The starting design is a 63-residue minibinder whose two helices lie against a largely helical face of cytochrome C from Hyphomicrobiales. All structures and effects on binding described here are computational predictions, not measurements.

Target: MAWKWTARSLFAAAAVGGLTLMPLAAFTQVNAPSQKHEPYVPRLGDIMETMQLRHFKLWFSGRLGNWDLAEYELGQMRASFQDALTLYPGIPVADMSSMTEPARLIGEAIQEKNGPKFATAFKDMTDACNACHHSIGRGFIVVQVPTSSPFSNQSFAPPAK

Starting design: SILDEMLEIVNEAYKPIVIEIFELQDIKKVGDDEKQKIIRKLIKESRILSKIYRELEKLKEKQ

Here is the predicted structure of the unmutated complex.
């Protein structure tokens, strides 16, 4: 009994001491100089990579008549255009502005649930993407109206309900 | 150069207009006819600035 309790008491004291040292380690972390976490600033190429995913999803959602998803994806694309303009002083605003009318017309087509109008405006947006790529010396980057979905893990059809 | 300064001035005047166009296009604001008129007017004005910018670029390339 004394042997067992003594050994257990020593282990309990070491474990309690280890647990009390955990507050000291946590206290040390709290008292350490606060490191400013700089916000992640995506590169323009990272924004454009995300834009490519939105371009795919916008097309298939609009083509299949999932107008709620099309609206969501168009909103995300507009946000990415704004981010590019805000974060990159060298962005060619003239070329980015060429997206504004196609984006407006896509938005109208979504609200009207107009498939042919959506397809036409989407093609105009795609042409504007390529015009910007050309103007920044990236004319070898050519986007097109999607022919097949790369997303085997997402349905673009309207949900059953 | 003077052309570089002019290009920067045009680009800085232009940027907030394009950002506002995208902001006003938010689908949650659909059904405001006055807002749609403003968006179309801003798009027209932005095209004028785009044309000025491109003419300045052409002049710079000739130097």

Residues numbered 75 and above below are the target's; the others are the binder's. On the binder's first helix, Tyr14 rests on Val93, Ala94 and Ser97, Val18 meets Leu85, and Phe22 sits among Arg78, Phe81, Gln82, Met99 and Thr100. On the second, Ile43 lies against Thr100 and Glu101, and Arg54 forms a salt bridge with Asp95. This is the first working design, and mutations carry forward only when they improve the prediction.

Q: Assume N11E and E23D are introduced. Is binding predicted to drop?

A: Yes, it is predicted to drop. Asn11 hydrogen-bonds to the Val93 backbone and Glu23 only grazes Gln82, but the variant cannot be placed reliably. Glutamate lacks asparagine's hydrogen-bond donor, a possible cause, though the two mutations are not separated.

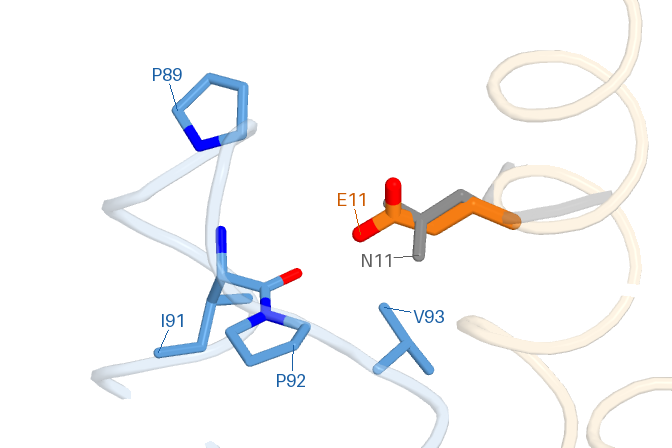
N11E near Pro89, Ile91 and Val93, overlaid on the earlier pose, with the old side chain gray, the new one orange and target residues blue. Only one of the repeated predictions is pictured each time, with dashes for its possible hydrogen bonds; the text follows the consensus of the predictions, so the two can differ.

Q: Which direction does predicted affinity move with S46N?

A: Downward. Ser46, on the second helix, brushes Ser97, and with asparagine the binder's position becomes uncertain. There may be little room here for a larger side chain.

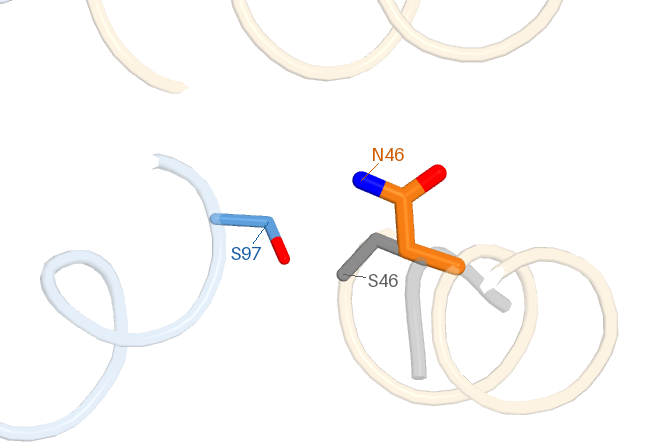
S46N beside the target's Ser97, overlaid on the earlier pose.

Q: If V30I goes into the binder, is the complex more or less stable?

A: About equally stable, as modelled. Neither valine nor isoleucine at this loop position holds a contact with the target, so the extra carbon seems to have nothing to press against.

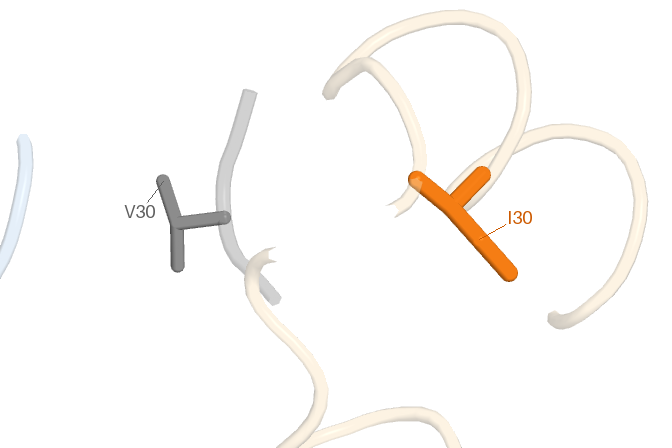
V30I, with no target residue near enough to draw.

Q: Does V30T tend to improve or spoil binding?

A: It is predicted to do neither. Threonine brings a hydroxyl to the loop but, like valine, finds no lasting partner. Elsewhere Gln25 gains a hydrogen bond to Arg78, without evident benefit.

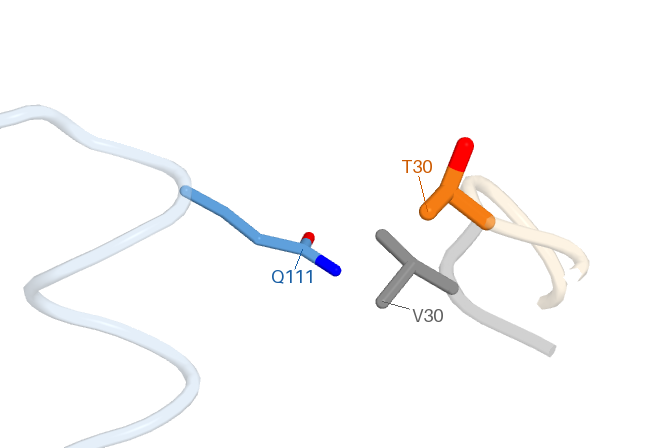
V30T with the target's Gln111.

Q: Is the design with A13I and R54K a stronger or weaker binder than the working design?

A: Neither; it is predicted to be about on par. Position 13 makes no lasting contact either way. Lys54 gives up arginine's salt bridge to Asp95, and Asn11 no longer leans on Val93, which suggests that these contacts are dispensable.

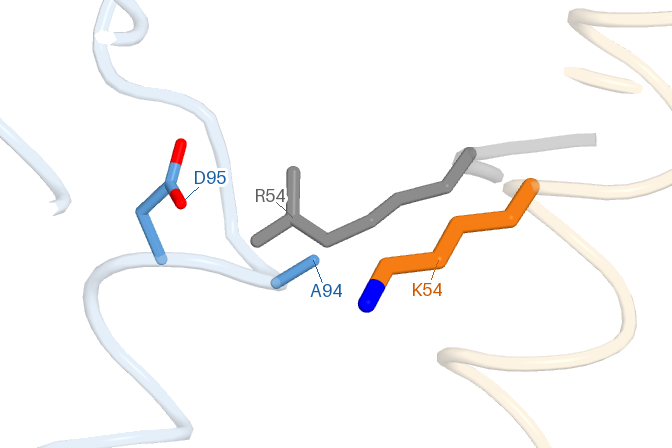
R54K with the target's Ala94 and Asp95.

Q: True or false: K15M, I21K, F22Y and I27V together change binding very little.

A: False; predicted binding deteriorates, and no dependable arrangement emerges. Beforehand, Lys15 touches Val93, Ile21 covers Thr100, Phe22 fills its pocket and Ile27 has no steady partner. A charge at 21 or a hydroxyl at 22 could be costly to bury, but no single mutation can be blamed.

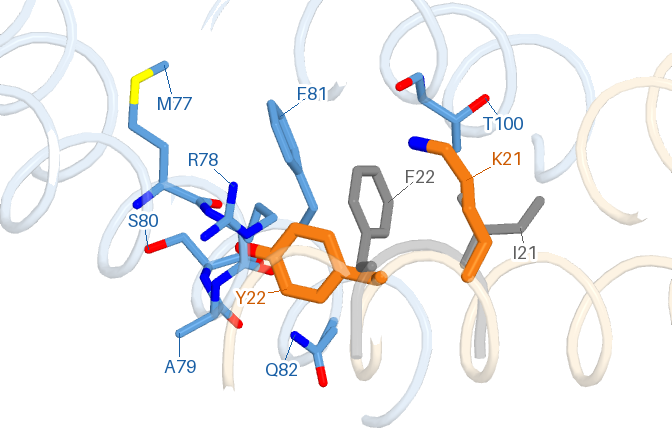
F22Y and I21K near the target's Arg78, Phe81, Gln82 and Thr100, overlaid on the earlier pose.

Q: Suppose Y14W, K15R, I21G and F22L are introduced. Is binding expected to fall?

A: Yes, it is expected to fall. All four original residues touch the target, and the variant has no clear resting place. Glycine removes the side chain on Thr100 and tends to loosen helices, while leucine offers less surface than Phe22. Either might contribute, but the effects are entangled.

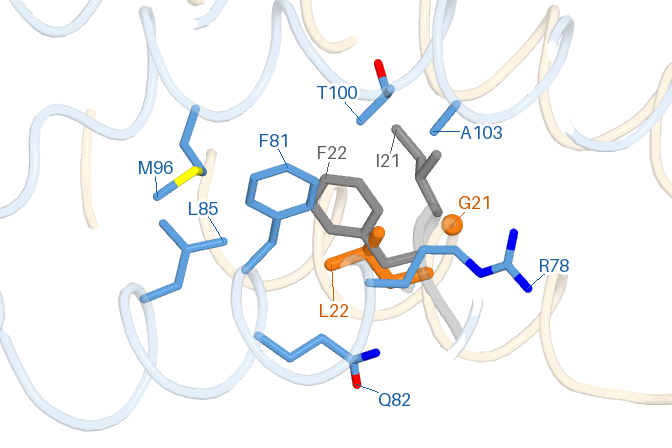
F22L and I21G near the target's Arg78, Phe81 and Thr100, overlaid on the earlier pose.

Q: Which way does computed affinity move with E23K and D26N?

A: Upward, and both join the working design. Where Asp26 only skims Arg78, Asn26 nestles against Gly75 and Arg78, hydrogen-bonding to the glycine backbone and to the arginine. Gln25 also adds a hydrogen bond to Arg78, while position 23 still just grazes Gln82. The contacts point to the amide, which both donates and accepts hydrogen bonds, though the charge reversal at 23 may matter too.

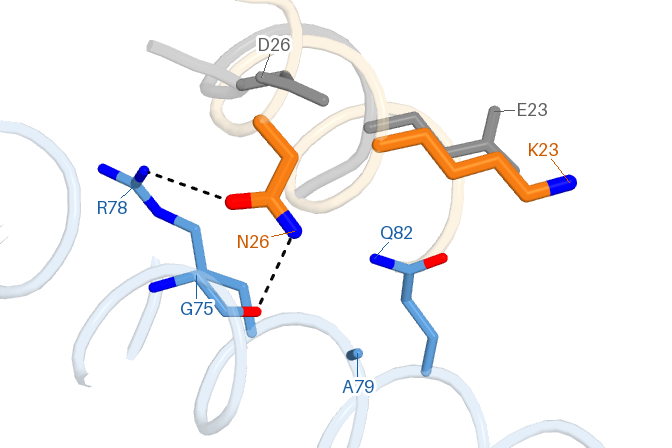
D26N and E23K with the target's Gly75, Arg78, Ala79 and Gln82.

Q: With Y14W alone, is the complex more or less stable?

A: Far more stable in the prediction, so Trp14 is kept. It covers Val93, Ala94 and Ser97 as tyrosine does, without the hydrogen bond to Ser97. Val18 shifts from Val93 to Met96, and Arg54 loses its salt bridge. This patch appears to value nonpolar contact above a hydroxyl, a benefit not visible when Y14W comes with the earlier three mutations.

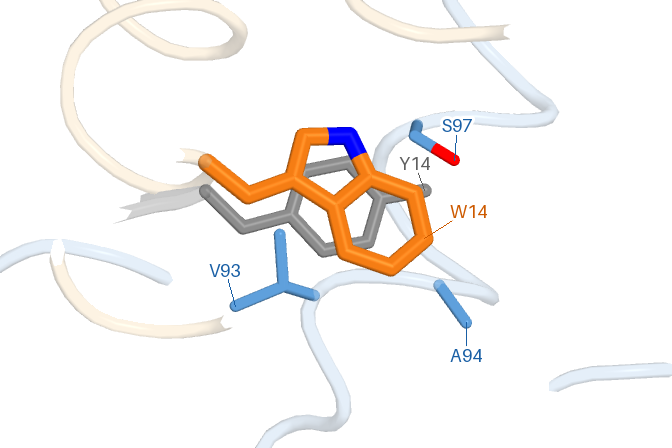
Y14W with the target's Val93, Ala94 and Ser97.

Q: Do F22L and I43S tend to improve or spoil binding?

A: They are predicted to spoil it. Leu22 keeps part of the pocket but no longer reaches Met96 or Met99. Ser43 loses isoleucine's hold on Thr100 and Arg104, and Ile39 also leaves Arg104. Thinner packing on both helices probably outweighs a new hydrogen bond from Ser46 to Ser97.

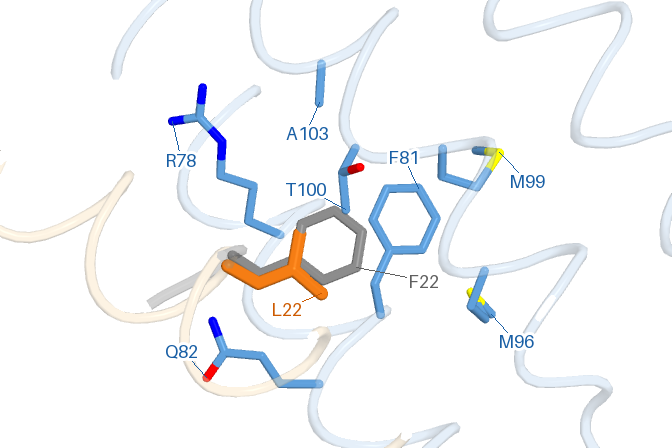
F22L among the target's Arg78, Phe81, Met96 and Met99.

Q: Is the N26L variant stronger or weaker than the working design?

A: It is predicted to be much weaker. Leucine still touches Gly75 and Arg78 and adds Ala79, but cannot make asparagine's hydrogen bonds. Phe22, Lys23 and Gln25 also lose packing against Arg78, Gln82 and Arg104, respectively. This end of the first helix seems to need polar pairing.

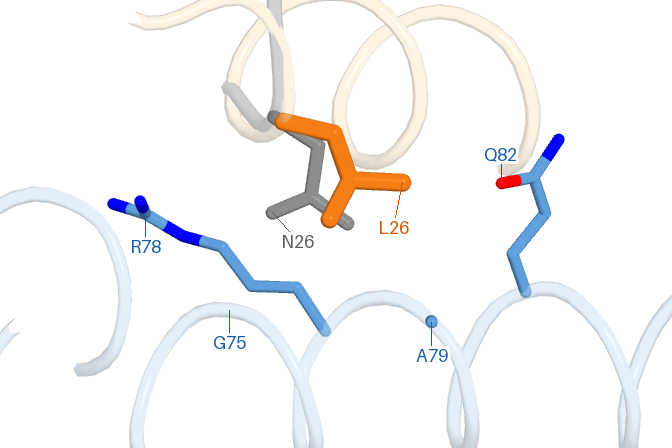
N26L with the target's Gly75, Arg78 and Ala79.

Q: True or false: V18D changes binding very little.

A: False; computed binding deteriorates sharply. Val18 sits mid-interface against Leu85, Met96 and Ser97, and the aspartate variant finds no convincing fit. Burying a charge among these mostly oily neighbours is the likely cost.

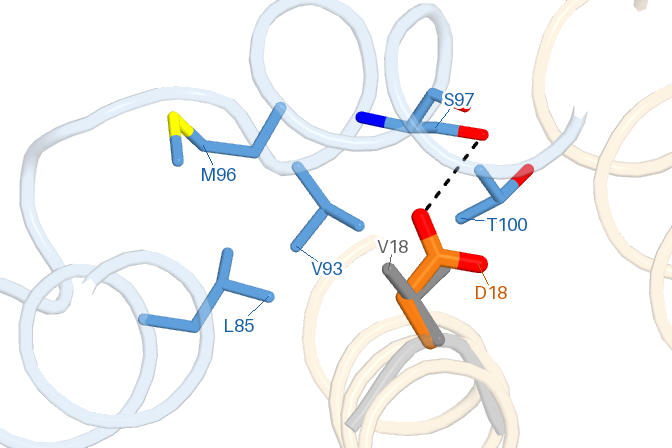
V18D with the target's Leu85, Val93, Met96 and Ser97.

Q: Assume W14L is introduced. Is binding predicted to drop?

A: No, it is predicted to rise, and Leu14 carries forward. It keeps Val93 and Ala94 while letting go of Ser97. Val18 returns from Met96 to Val93, Phe22 gains Leu85, and Ser50 meets Ala94. A compact nonpolar residue may let its neighbours settle better, and no aromatic ring seems necessary.

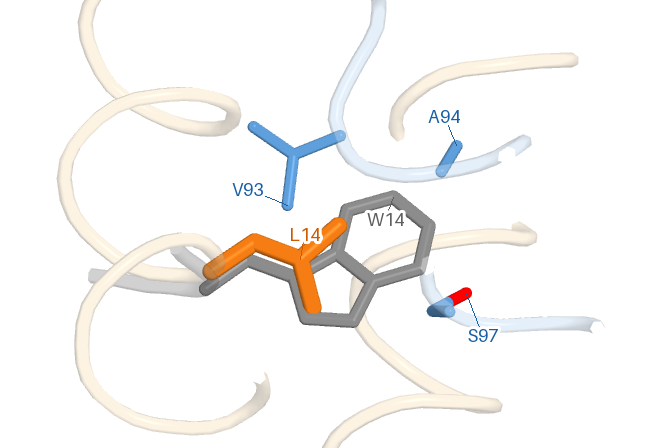
W14L with the target's Val93, Ala94 and Ser97.

Q: Where does predicted affinity go with K23R?

A: It stays about where it is, and Lys23 remains. Both side chains are positive and only brush Gln82, so the interface sees little difference.

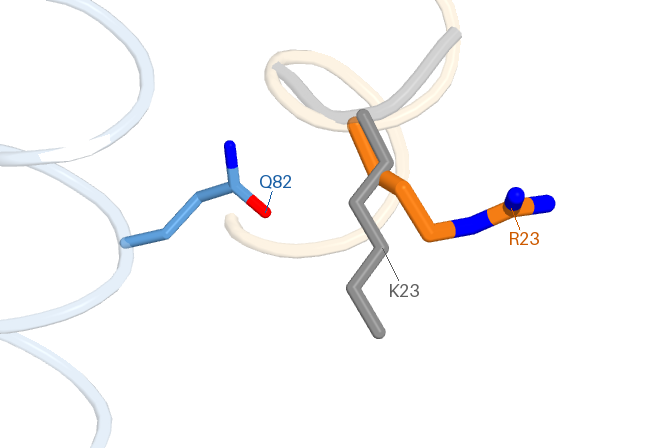
K23R beside the target's Gln82.

Q: If K15I and I43V go in, is the complex more or less stable?

A: Much less stable, as modelled. Ile15 keeps Val93 and adds Pro89, and Asn11 gains hydrogen bonds to the backbone of Pro89 and Ile91. However, Val43 loses Thr100, Glu101 and Arg104, Ile39 leaves Arg104, and Phe22 leaves Leu85. Gains along the target's loop apparently cannot repay the lost helix packing, though neither mutation is tested alone.

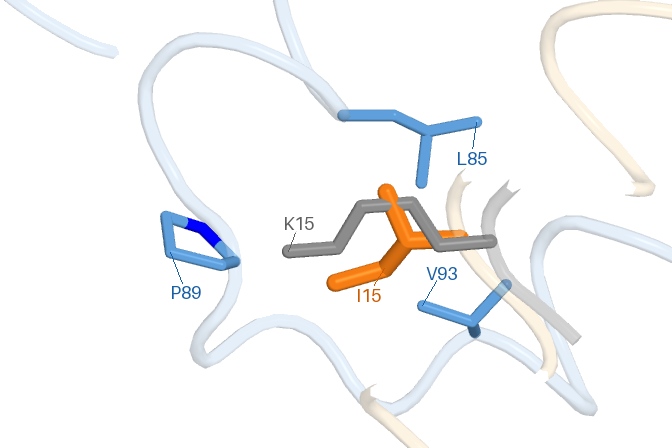
K15I with the target's Leu85, Pro89 and Val93.

Q: Do Q36D, S46A, S50A and R54K tend to improve or spoil binding?

A: They are predicted to improve it, and all four second-helix mutations are kept. Ala46 still skims Ser97, and Ala50 stays on Ala94 without serine's hydrogen bond to Ser97. Lys54 pairs with Asp95, as Arg54 does in the working design, but drops a hydrogen bond to the Ala94 backbone. Asp36 trades glutamine's faint touch on Arg104 for a potentially repulsive approach to Glu108, while Val30 gains Gln111. The contacts do not clearly explain the gain; alanine's preference for helices may help.

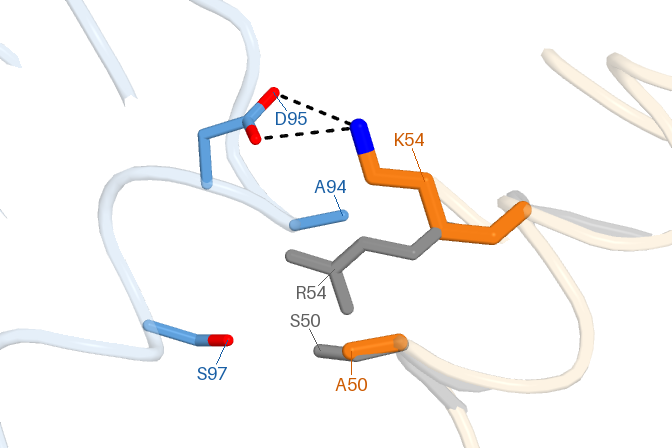
S50A and R54K with the target's Ala94, Asp95 and Ser97.

This last design is the best overall, predicted to bind far better than the start, with a confidently modelled interface. It carries Y14L, E23K, D26N, Q36D, S46A, S50A and R54K.

Final design: SILDEMLEIVNEALKPIVIEIFKLQNIKKVGDDEKDKIIRKLIKEARILAKIYKELEKLKEKQ

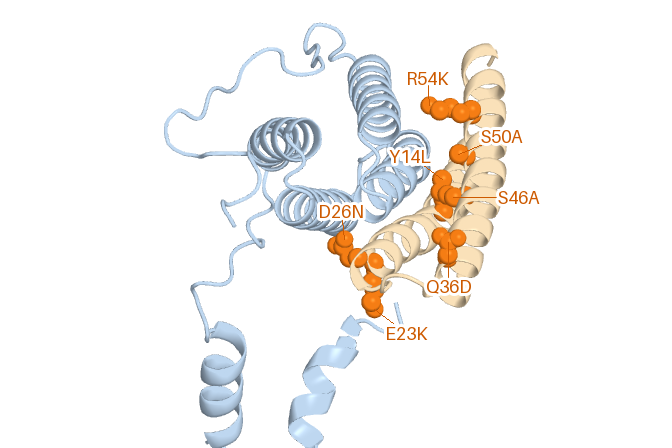
The final complex, with the target pale blue, the binder pale orange and side chains that differ from the start as orange spheres.

For this target, the predictions favor a nonpolar stripe along the binder's first helix: leucine at 14 against Val93 and Ala94, valine at 18 against Leu85, isoleucine at 21 on Thr100, and phenylalanine at 22 reaching Phe81 and Met99. They favor amides at the stripe's end, with Gln25 and Asn26 hydrogen-bonding around Arg78. On the second helix, they favor isoleucine at 43 against Thr100 and Arg104, and small residues at 46 and 50. The evidence for positions 21, 22, 43 and 50 comes only from combined mutations, while 23 and 30 tolerate conservative swaps.

The predictions disfavor aspartate at 18, leucine at 26, asparagine at 46 and designs that shorten Ile43, even when new contacts appear elsewhere.